The target is a STAS domain-containing protein from Flavobacteriaceae.

Target sequence: MALKIKENNGIFEISGRLSSSNSFQVRKYFEVILKMKHYVRISLEQLDGMDIGSVFEFRALIMYAARRGRVVNFVGDENRRIRGAFLGAGVDLMSYNTMKVTS

Starting antibody Fv, with heavy (H:) and light (L:) chains each numbered sequentially: VH: EVQLQQSGAELVKPGASVKLSCKASGYTSPILFMYWVKQRPGQGPEWIGEIVPVLDETKFNEKFKSKATLTVDKSSSTAYIQLSSLTSEDSAVYYCSSIQFDDDEGKLRFYWGQGTTLTVSS VL: DVVMTQTPKFLLVSAGDRVTITCKASQSVDDDLAWYQQKPGQSPKLLIYYATYRNTGVPDRFTGSGYGTDFTFTISAVQAEDLAVYFCQQSYDAPWTFGGGTKLEIK

Predicted starting complex, target first:
Amino acid sequence: MALKIKENNGIFEISGRLSSSNSFQVRKYFEVILKMKHYVRISLEQLDGMDIGSVFEFRALIMYAARRGRVVNFVGDENRRIRGAFLGAGVDLMSYNTMKVTS
Amino acid sequence: EVQLQQSGAELVKPGASVKLSCKASGYTSPILFMYWVKQRPGQGPEWIGEIVPVLDETKFNEKFKSKATLTVDKSSSTAYIQLSSLTSEDSAVYYCSSIQFDDDEGKLRFYWGQGTTLTVSS
Amino acid sequence: DVVMTQTPKFLLVSAGDRVTITCKASQSVDDDLAWYQQKPGQSPKLLIYYATYRNTGVPDRFTGSGYGTDFTFTISAVQAEDLAVYFCQQSYDAPWTFGGGTKLEIK
Repeated sequence: MALKIKENNGIFEISGRLSSSNSFQVRKYFEVILKMKHYVRISLEQLDGMDIGSVFEFRALIMYAARRGRVVNFVGDENRRIRGAFLGAGVDLMSYNTMKVTS
Repeated sequence: EVQLQQSGAELVKPGASVKLSCKASGYTSPILFMYWVKQRPGQGPEWIGEIVPVLDETKFNEKFKSKATLTVDKSSSTAYIQLSSLTSEDSAVYYCSSIQFDDDEGKLRFYWGQGTTLTVSS
Repeated sequence: DVVMTQTPKFLLVSAGDRVTITCKASQSVDDDLAWYQQKPGQSPKLLIYYATYRNTGVPDRFTGSGYGTDFTFTISAVQAEDLAVYFCQQSYDAPWTFGGGTKLEIK
């Protein structure tokens, strides 16, 4: 279950499994990108799994972006393999997309 | 293992331009974050700017925007800094540095070159 | 620009002593704070990133703590090889800025 991050046509796709062992490092990686770019789109479609702690790391990333006047846009919310983590966390990362993105 | 190999020391005259290089080898990540630091003797380091070639993004310290130009040759994995209109204030050691995500370990890695000494002397 | 105020500027200690160095940021930098060691004639070596995480290969006598504006770097038992200048660096807001440095000498 190796984690991989790829960039393709302006979308960062994460595959593999997000867990406590790597999710902080993944958040920090995207924070580095957000220091360069005002808008980052992240696809969760290819994830094999995600735990509740990883959802909170992504919420922290959204908060980081908002404090800096920048945007993180998450897509791939139809991925059934991660739905349980979002429900368990009580967090809807996609709700920030509709409040922050006009294109 | 990633290594950043910088070009050799330069002795140049005031008013000239110089181009310093930093070649990256041994990396496996598709995204190469490259940045440059200036350090004068007896002073703390100063961040000059960064370039991320795959994202086509560059960011500068405003202090250096008119002094420095950052470029990358992707085919050779070599970053360049060009310094123009040199004065004695530009005499310093120039470092390149890189941040990469290690897919195998799932964590960030940080690398520094050995530095290039630039001396601007009449 | 974010100003990093580092104290003390100089330390003269004995081997085995505990060393504490602090950095205070002029505004919050969250955990985007690194600690570097620079030995004479060498490039900076990253010891601590994101305030508290030890870089690969760094001995566990080196630790960092803090969040926001106040950061602490500690060497729990100084060894002779730790003679160097130490400085913090924030990477929260461009331009990324460094503390003024702490020169550590071992008597």

All structures and binding effects here come from computation rather than measurement.

## Step 1: H:Phe101 and L:Ser91

Could H:F101H with L:S91W cost the binder some of its grip? Yes, the predicted grip loosens.

In the starting design, our first template, H:Phe101 of CDR-H3 rests against target Leu3, Ile5, Gln25, Val26 and Tyr29, while L:Ser91 hydrogen-bonds to the backbone of target Lys35. Histidine may be too polar for that largely hydrophobic patch, or tryptophan too bulky for serine's place. The variant has no reliable pose, so its contacts are unknown.

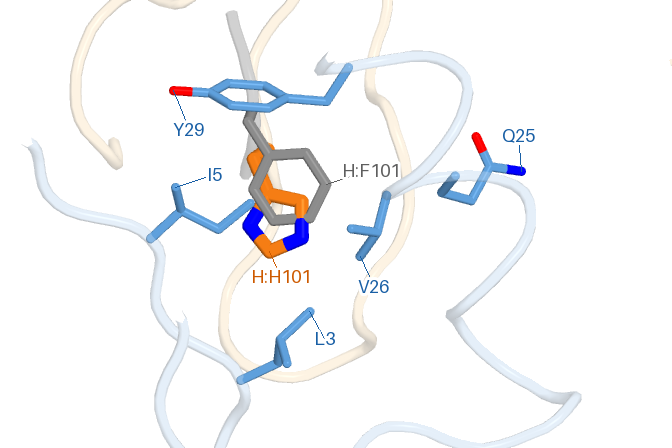
H:F101H beside target Leu3, Ile5, Gln25, Val26 and Tyr29, with the old side chain gray, the new one orange and the target blue. Only one of the repeated predictions is pictured each time, with dashes for its possible hydrogen bonds; a bond that most other predictions lack is treated as absent in the text.

## Step 2: H:Asp103 and L:Asp93

Say we engineer in H:D103E and L:D93Y: gain, loss or no real change? A predicted gain, and this variant becomes the template.

H:Asp103 only grazes target Leu3, Lys4 and Ile5. The longer glutamate lies against Lys4 and hydrogen-bonds to the Ile5 backbone. Meanwhile, L:Tyr93 gives up the aspartate's salt bridge to target Arg68 without finding a steady partner, and L:Asp32 loses its bridge to target Lys28. Glutamate's reach plausibly outweighs these losses, though neither replacement is tested alone.

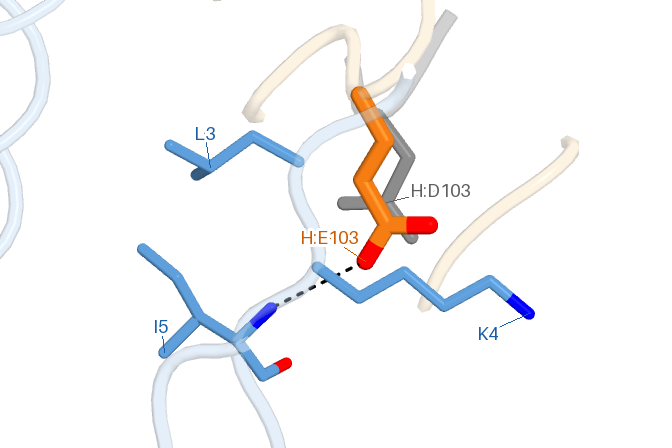
H:D103E beside target Leu3, Lys4 and Ile5.

## Step 3: H:Lys59 and H:Phe101

Would dropping H:K59R with H:F101Y from the panel mean missing a better binder? No, predicted binding declines sharply, and the template stays.

H:Lys59 of CDR-H2 touches target Met36 and hydrogen-bonds to the backbone of target Lys35. Arginine keeps a positive charge near target Arg70 and adds bulk, while tyrosine brings a hydroxyl to the hydrophobic patch around H:Phe101. Either might interfere, but the variant cannot be placed with confidence.

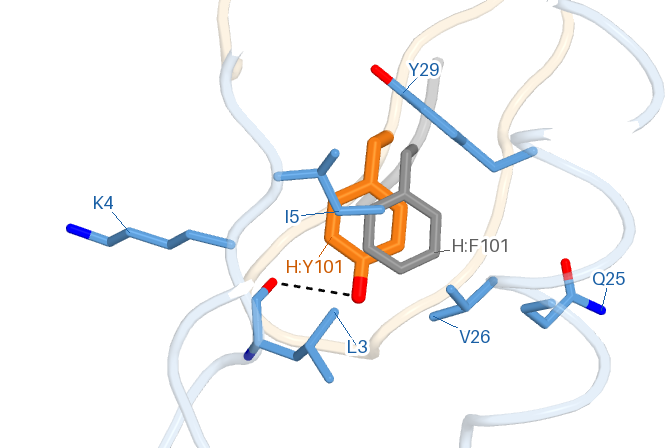
H:F101Y beside target Leu3, Lys4, Ile5, Gln25, Val26 and Tyr29.

## Step 4: H:Phe101 and L:Tyr92

Would you expect H:F101Y with L:Y92L to destabilise the complex? Yes, the modelled complex is less stable, so the pair is left behind.

L:Tyr92 of CDR-L3 leans on target Tyr64 and Arg68, with a backbone hydrogen bond to the latter. Leucine lacks the flat ring that suits such neighbours. With the pose uncertain and H:Phe101 also changed, the blame cannot be divided.

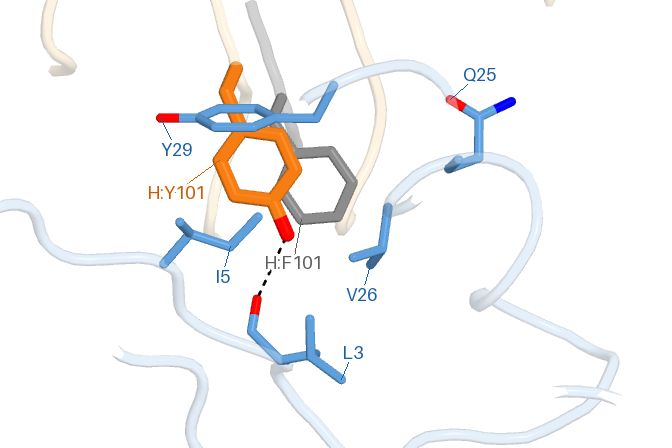
H:F101Y among target Leu3, Ile5, Gln25, Val26 and Tyr29.

## Step 5: L:Asp31 and L:Tyr49

Do L:D31V and L:Y49K reduce binding? Yes, predicted binding falls steeply, and neither is kept.

L:Asp31 of CDR-L1 forms a salt bridge with target Lys28, despite lying near target Glu31. The framework residue L:Tyr49 just brushes target Gln25. No dependable pose emerges, but removing an acid and adding a base probably suits this lysine-bearing surface poorly.

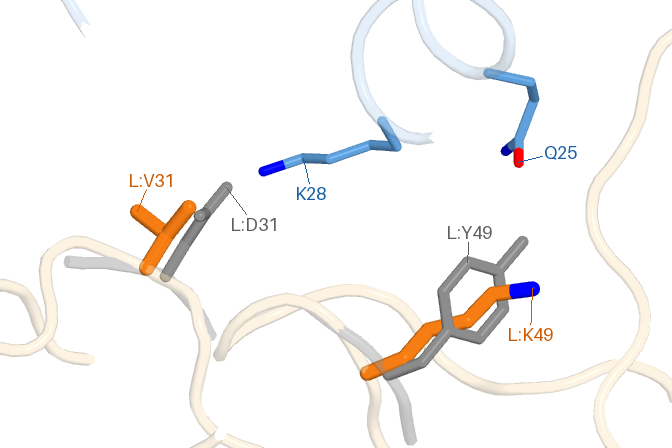
L:D31V and L:Y49K with target Gln25 and Lys28.

## Step 6: H:Glu103 and L:Asp32

Do H:E103L and L:D32G reduce affinity? Yes, computed affinity drops greatly, and the template holds.

Leucine cannot make the side-chain hydrogen bonds open to H:Glu103 near target Lys4 and Ile5. Glycine removes the salt bridge from L:Asp32 to target Lys35 and may loosen CDR-L1. Losing acids beside lysines is a plausible cause, although the new pose is too uncertain to confirm it.

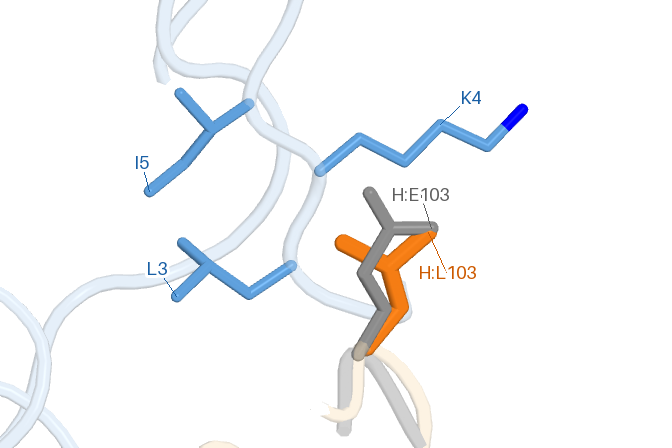
H:E103L beside target Leu3, Lys4 and Ile5.

## Step 7: H:Phe101 and H:Gly106

Could H:F101Y with H:G106L cost the binder some grip? Yes, the predicted grip loosens severely, and both are discarded.

H:Gly106 passes lightly by target Ser21, Asn22 and Gln25. Leucine could crowd these polar residues or restrict the bend of CDR-H3. However, H:F101Y accompanies losses with other partners too, so it remains a suspect, and there is no trustworthy pose to inspect.

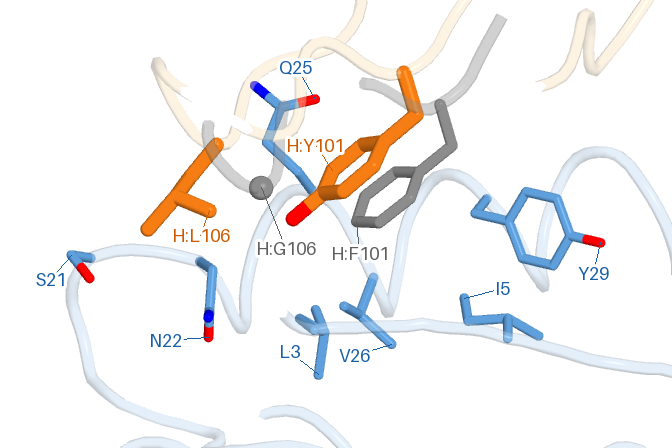
H:F101Y and H:G106L with target Leu3, Ile5, Ser21, Asn22, Gln25, Val26 and Tyr29.

## Step 8: H:Phe101 and H:Gly106 again

Say we introduce H:F101V and H:G106N: gain, loss or no real change? A large predicted loss, leaving the template as it is.

Valine is hydrophobic but probably too short to span the patch from target Leu3 to Tyr29. Asparagine is polar, like the neighbours of H:Gly106, yet still takes room and limits the backbone. The pose is unresolved, so a need for phenylalanine and glycine here remains an inference.

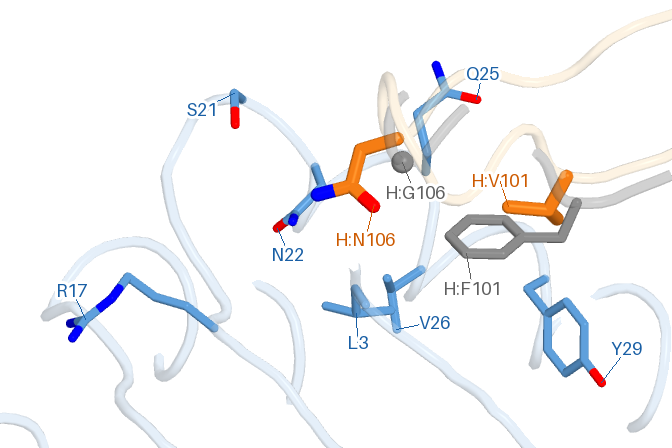
H:F101V and H:G106N, laid onto the template's pose, with target Leu3, Arg17, Ser21, Asn22, Gln25, Val26 and Tyr29.

## Step 9: H:Leu108 and L:Tyr53

Would skipping H:L108I with L:Y53N mean missing a better binder? No, predicted binding is much weaker, so the pair can go.

H:Leu108 nestles against target Lys28 and Tyr29, and its backbone hydrogen-bonds to target Gln25. L:Tyr53 of CDR-L2 covers target Phe24. Isoleucine branches closer to the backbone and may disturb the fit, while asparagine may be too short to cover Phe24. No convincing pose is available to check either idea.

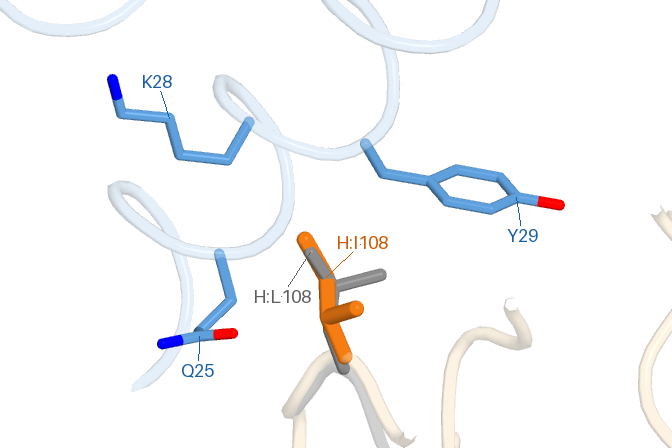
H:L108I beside target Gln25, Lys28 and Tyr29.

## Step 10: H:Leu108 and L:Tyr50

Would you expect H:L108F with L:Y50H to destabilise the complex? Yes, the prediction is a far less stable complex, and the template is retained.

L:Tyr50 lies across target Phe24 and Lys28, where histidine would offer a smaller, more polar ring. Phenylalanine may overfill the space H:Leu108 occupies. Together with step 9, this suggests that shape matters there beyond hydrophobicity, though both variants carry a second replacement and lack a firm pose.

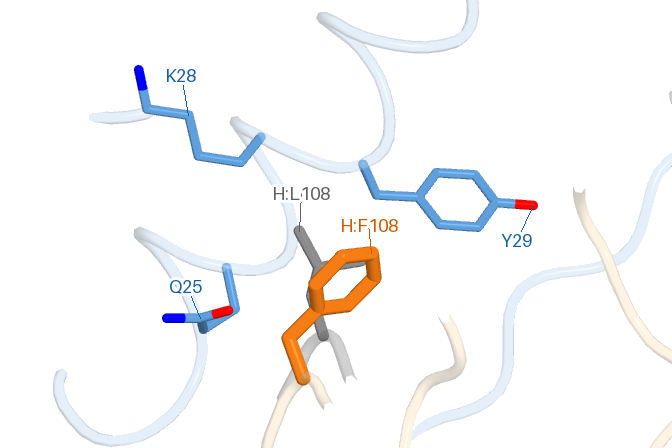
H:L108F, laid onto the template's pose, with target Gln25, Lys28 and Tyr29.

## Step 11: H:Leu32 and L:Tyr92

Do H:L32K and L:Y92I reduce binding? Yes, predicted binding weakens, and neither is adopted.

H:Leu32 of CDR-H1 meets target Tyr29, Val32 and Ile33, whereas lysine only skims Tyr29. L:Ile92 still touches target Arg68 but loses the backbone hydrogen bond and the contact with target Tyr64. L:Asp30 gains a salt bridge to Arg68, apparently too little to offset the missing ring, the charge near a hydrophobic patch, or both.

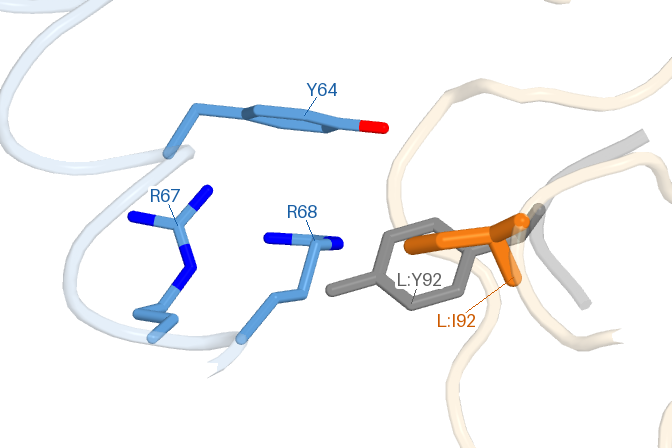
L:Y92I beside target Tyr64, Arg67 and Arg68.

## Step 12: H:Leu32 and L:Tyr49

Do H:L32V and L:Y49H reduce affinity? No, computed affinity seems about steady, and the template is unchanged.

The shorter H:Val32 makes no lasting contact with the target, and L:His49 brushes target Gln25 much as tyrosine does. Leucine's contacts therefore look dispensable, which suggests that the loss in step 11 owes more to the added charge or to replacing L:Tyr92.

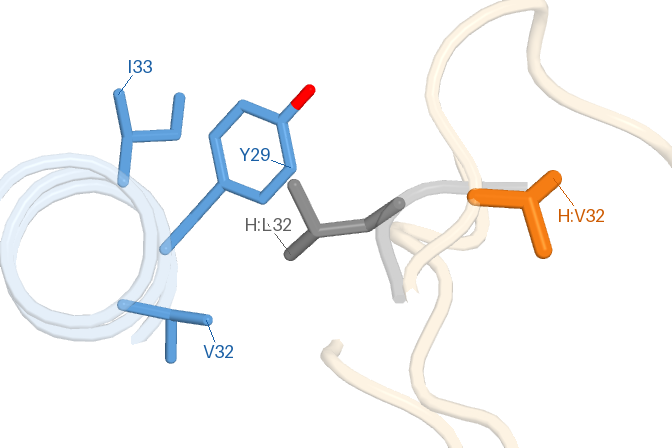
H:L32V beside target Tyr29, Val32 and Ile33.

## Step 13: H:Pro30 and H:Val52

Could H:P30T with H:V52L cost the binder some grip? Yes, the predicted grip loosens drastically, and the variant is set aside.

H:Val52 of CDR-H2 touches target Met36, while H:Pro30 has no regular target partner. The contacts do not explain the loss, and the new pose is doubtful. Proline may hold CDR-H1 in shape, or the larger leucine may fit poorly in this combination.

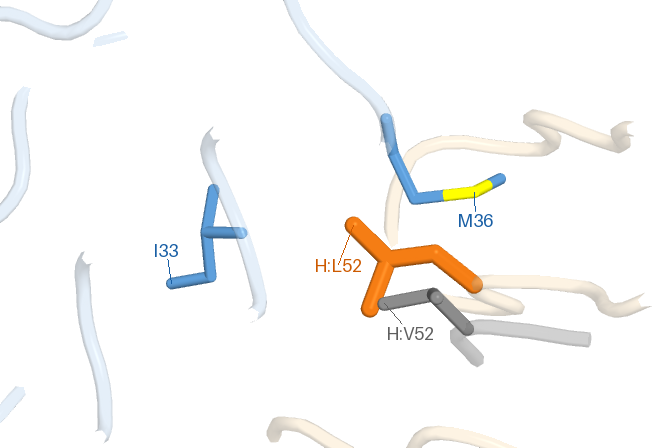
H:V52L beside target Ile33 and Met36.

## Step 14: H:Val52 and L:Tyr53

Say we engineer in H:V52L and L:Y53R: gain, loss or no real change? A predicted gain, making this the new template.

H:Leu52 keeps target Met36 and also reaches Ile33, while L:Arg53 is long enough to stay against target Phe24. H:Phe33 picks up Met36, although H:Lys59 loses it and H:Phe101 slips off target Val26. Fuller hydrophobic contact may explain the gain, but the credit belongs to the pair. Since leucine is tolerated here, H:P30T becomes the likelier culprit in step 13.

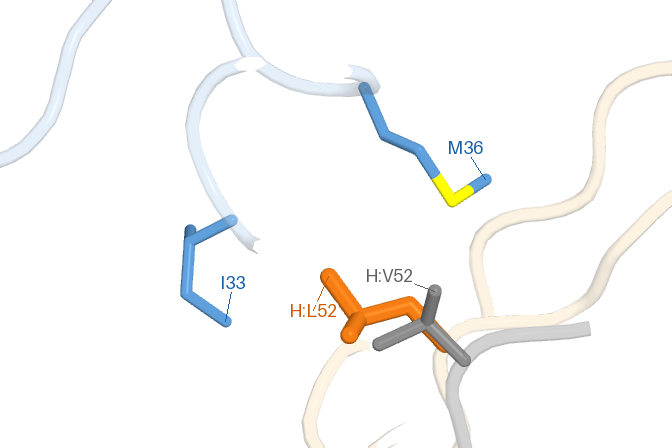
H:V52L with target Ile33 and Met36.

## Step 15: H:Leu52 and L:Tyr93

Would leaving out H:L52R with L:Y93R mean missing a better binder? No, predicted binding declines, so the template stands.

H:Arg52 retains target Ile33 and Met36 and forms a salt bridge with target Glu7, but sits near the like-charged Lys37. H:Leu55 loses Glu7 and Lys37, and H:Glu57 loses Lys37. L:Tyr93 grazes target Arg68, whereas L:Arg93 finds no stable partner.

L:Asp30 and L:Asp32 gain bridges to Arg68, and L:Ser91 a hydrogen bond to target Lys35. These apparently cannot pay for the lost contacts and added positive charge.

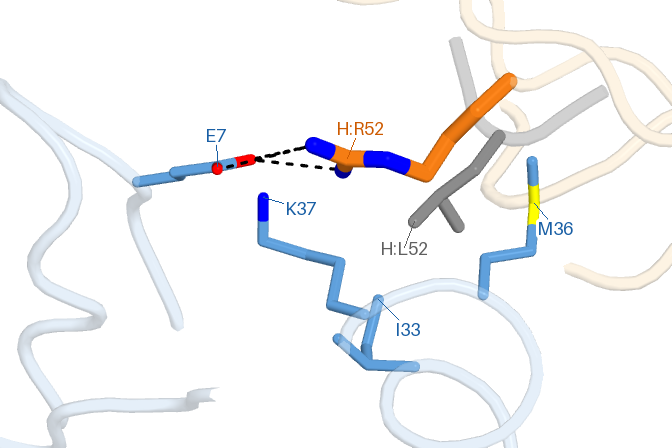
H:L52R beside target Glu7, Ile33, Met36 and Lys37.

## Step 16: H:Phe33 and L:Asp30

Would you expect H:F33S with L:D30E to destabilise the complex? No, the modelled complex is much more stable, and it becomes the template.

H:Ser33 gives up phenylalanine's contacts with target Val32 and Met36, while L:Glu30 preserves the salt bridge to target Arg67. Elsewhere, H:Leu55 gains target Ile33, H:Lys59 regains Met36, and H:Glu103 forms a backbone-to-backbone hydrogen bond with target Leu3. In exchange, H:Leu55 leaves target Glu7, L:Trp96 leaves target Lys35, and L:Asp32 loses a hydrogen bond to target Tyr64.

The replaced residues' own contacts do not explain so large a gain. Removing the ring or lengthening the acid may let the binder settle more closely.

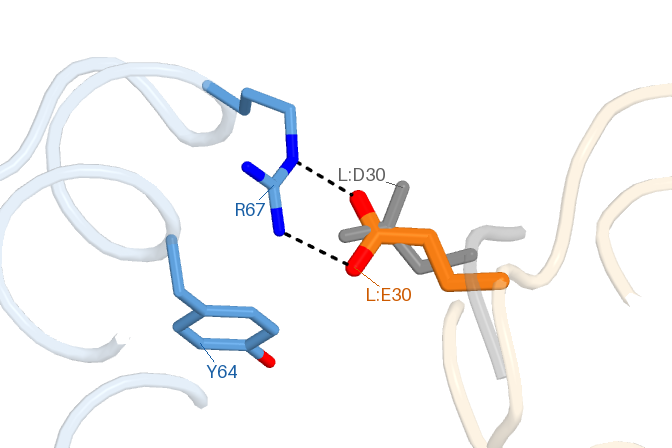
L:D30E beside target Tyr64 and Arg67.

## Step 17: H:Glu50 and H:Leu52

Do H:E50K and H:L52M reduce binding? Yes, predicted binding is weaker, and neither is carried forward.

H:Lys50 touches target Met36 as glutamate does, but reverses the charge. H:Met52 keeps Met36 and trades target Ile33 for Val32. H:Lys59 loses its hydrogen bond to the backbone of target Lys35, though it also moves away from target Arg70. The added positive charge may displace it, or methionine may fit less well than leucine.

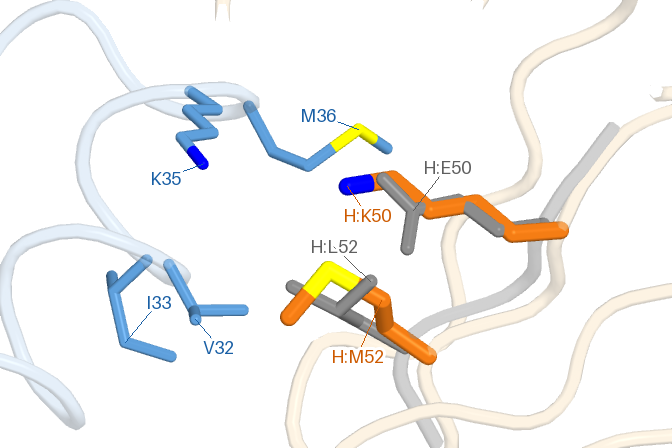
H:L52M and H:E50K with target Val32, Ile33, Lys35 and Met36.

## What the predictions favor

The best design is the template from step 16, carrying H:F33S, H:V52L, H:D103E, L:D30E, L:Y53R and L:D93Y. Its interface is confidently modelled, and its predicted binding is far better than at the start.

Final sequence: VH: EVQLQQSGAELVKPGASVKLSCKASGYTSPILSMYWVKQRPGQGPEWIGEILPVLDETKFNEKFKSKATLTVDKSSSTAYIQLSSLTSEDSAVYYCSSIQFDEDEGKLRFYWGQGTTLTVSS VL: DVVMTQTPKFLLVSAGDRVTITCKASQSVEDDLAWYQQKPGQSPKLLIYYATRRNTGVPDRFTGSGYGTDFTFTISAVQAEDLAVYFCQQSYYAPWTFGGGTKLEIK

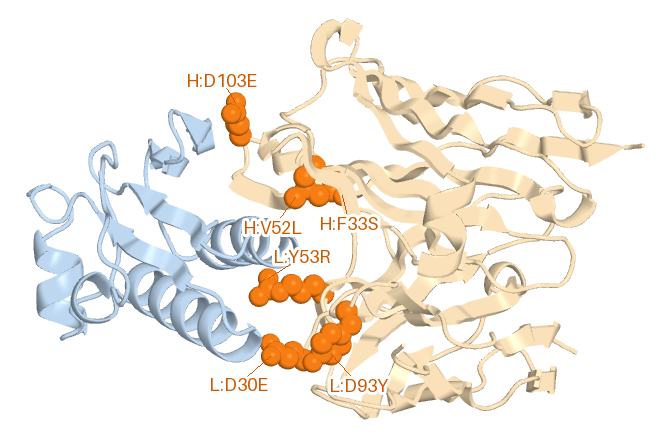
The whole final complex, with the target pale blue, the binder pale orange and side chains that differ from the start as orange spheres.

Because every replacement comes with a partner, preferences at single positions are inferences. The predictions favor well-fitted hydrophobic side chains at the core: H:Phe101 against target Leu3, Ile5, Val26 and Tyr29, H:Leu108 against target Lys28 and Tyr29, and H:Leu52 and H:Leu55 around target Ile33 and Met36, with a small H:Ser33 nearby. They also favor broad or long side chains on exposed rings, with L:Tyr50 and L:Arg53 over target Phe24 and L:Tyr92 against target Tyr64 and Arg68.

Acids suit the target's basic residues: L:Glu30 at Arg67, L:Asp31 at Lys28, L:Asp32 at Lys35 and H:Glu103 beside Lys4. H:Leu32 and L:Tyr49 appear to tolerate modest changes, and a salt bridge from L:93 looks unnecessary.

The predictions argue against removing the favored acids, adding positive charge near target Lys35 and Lys37, reshaping H:Phe101 or H:Leu108, and replacing H:Pro30 or H:Gly106, which may shape their loops while making little contact themselves.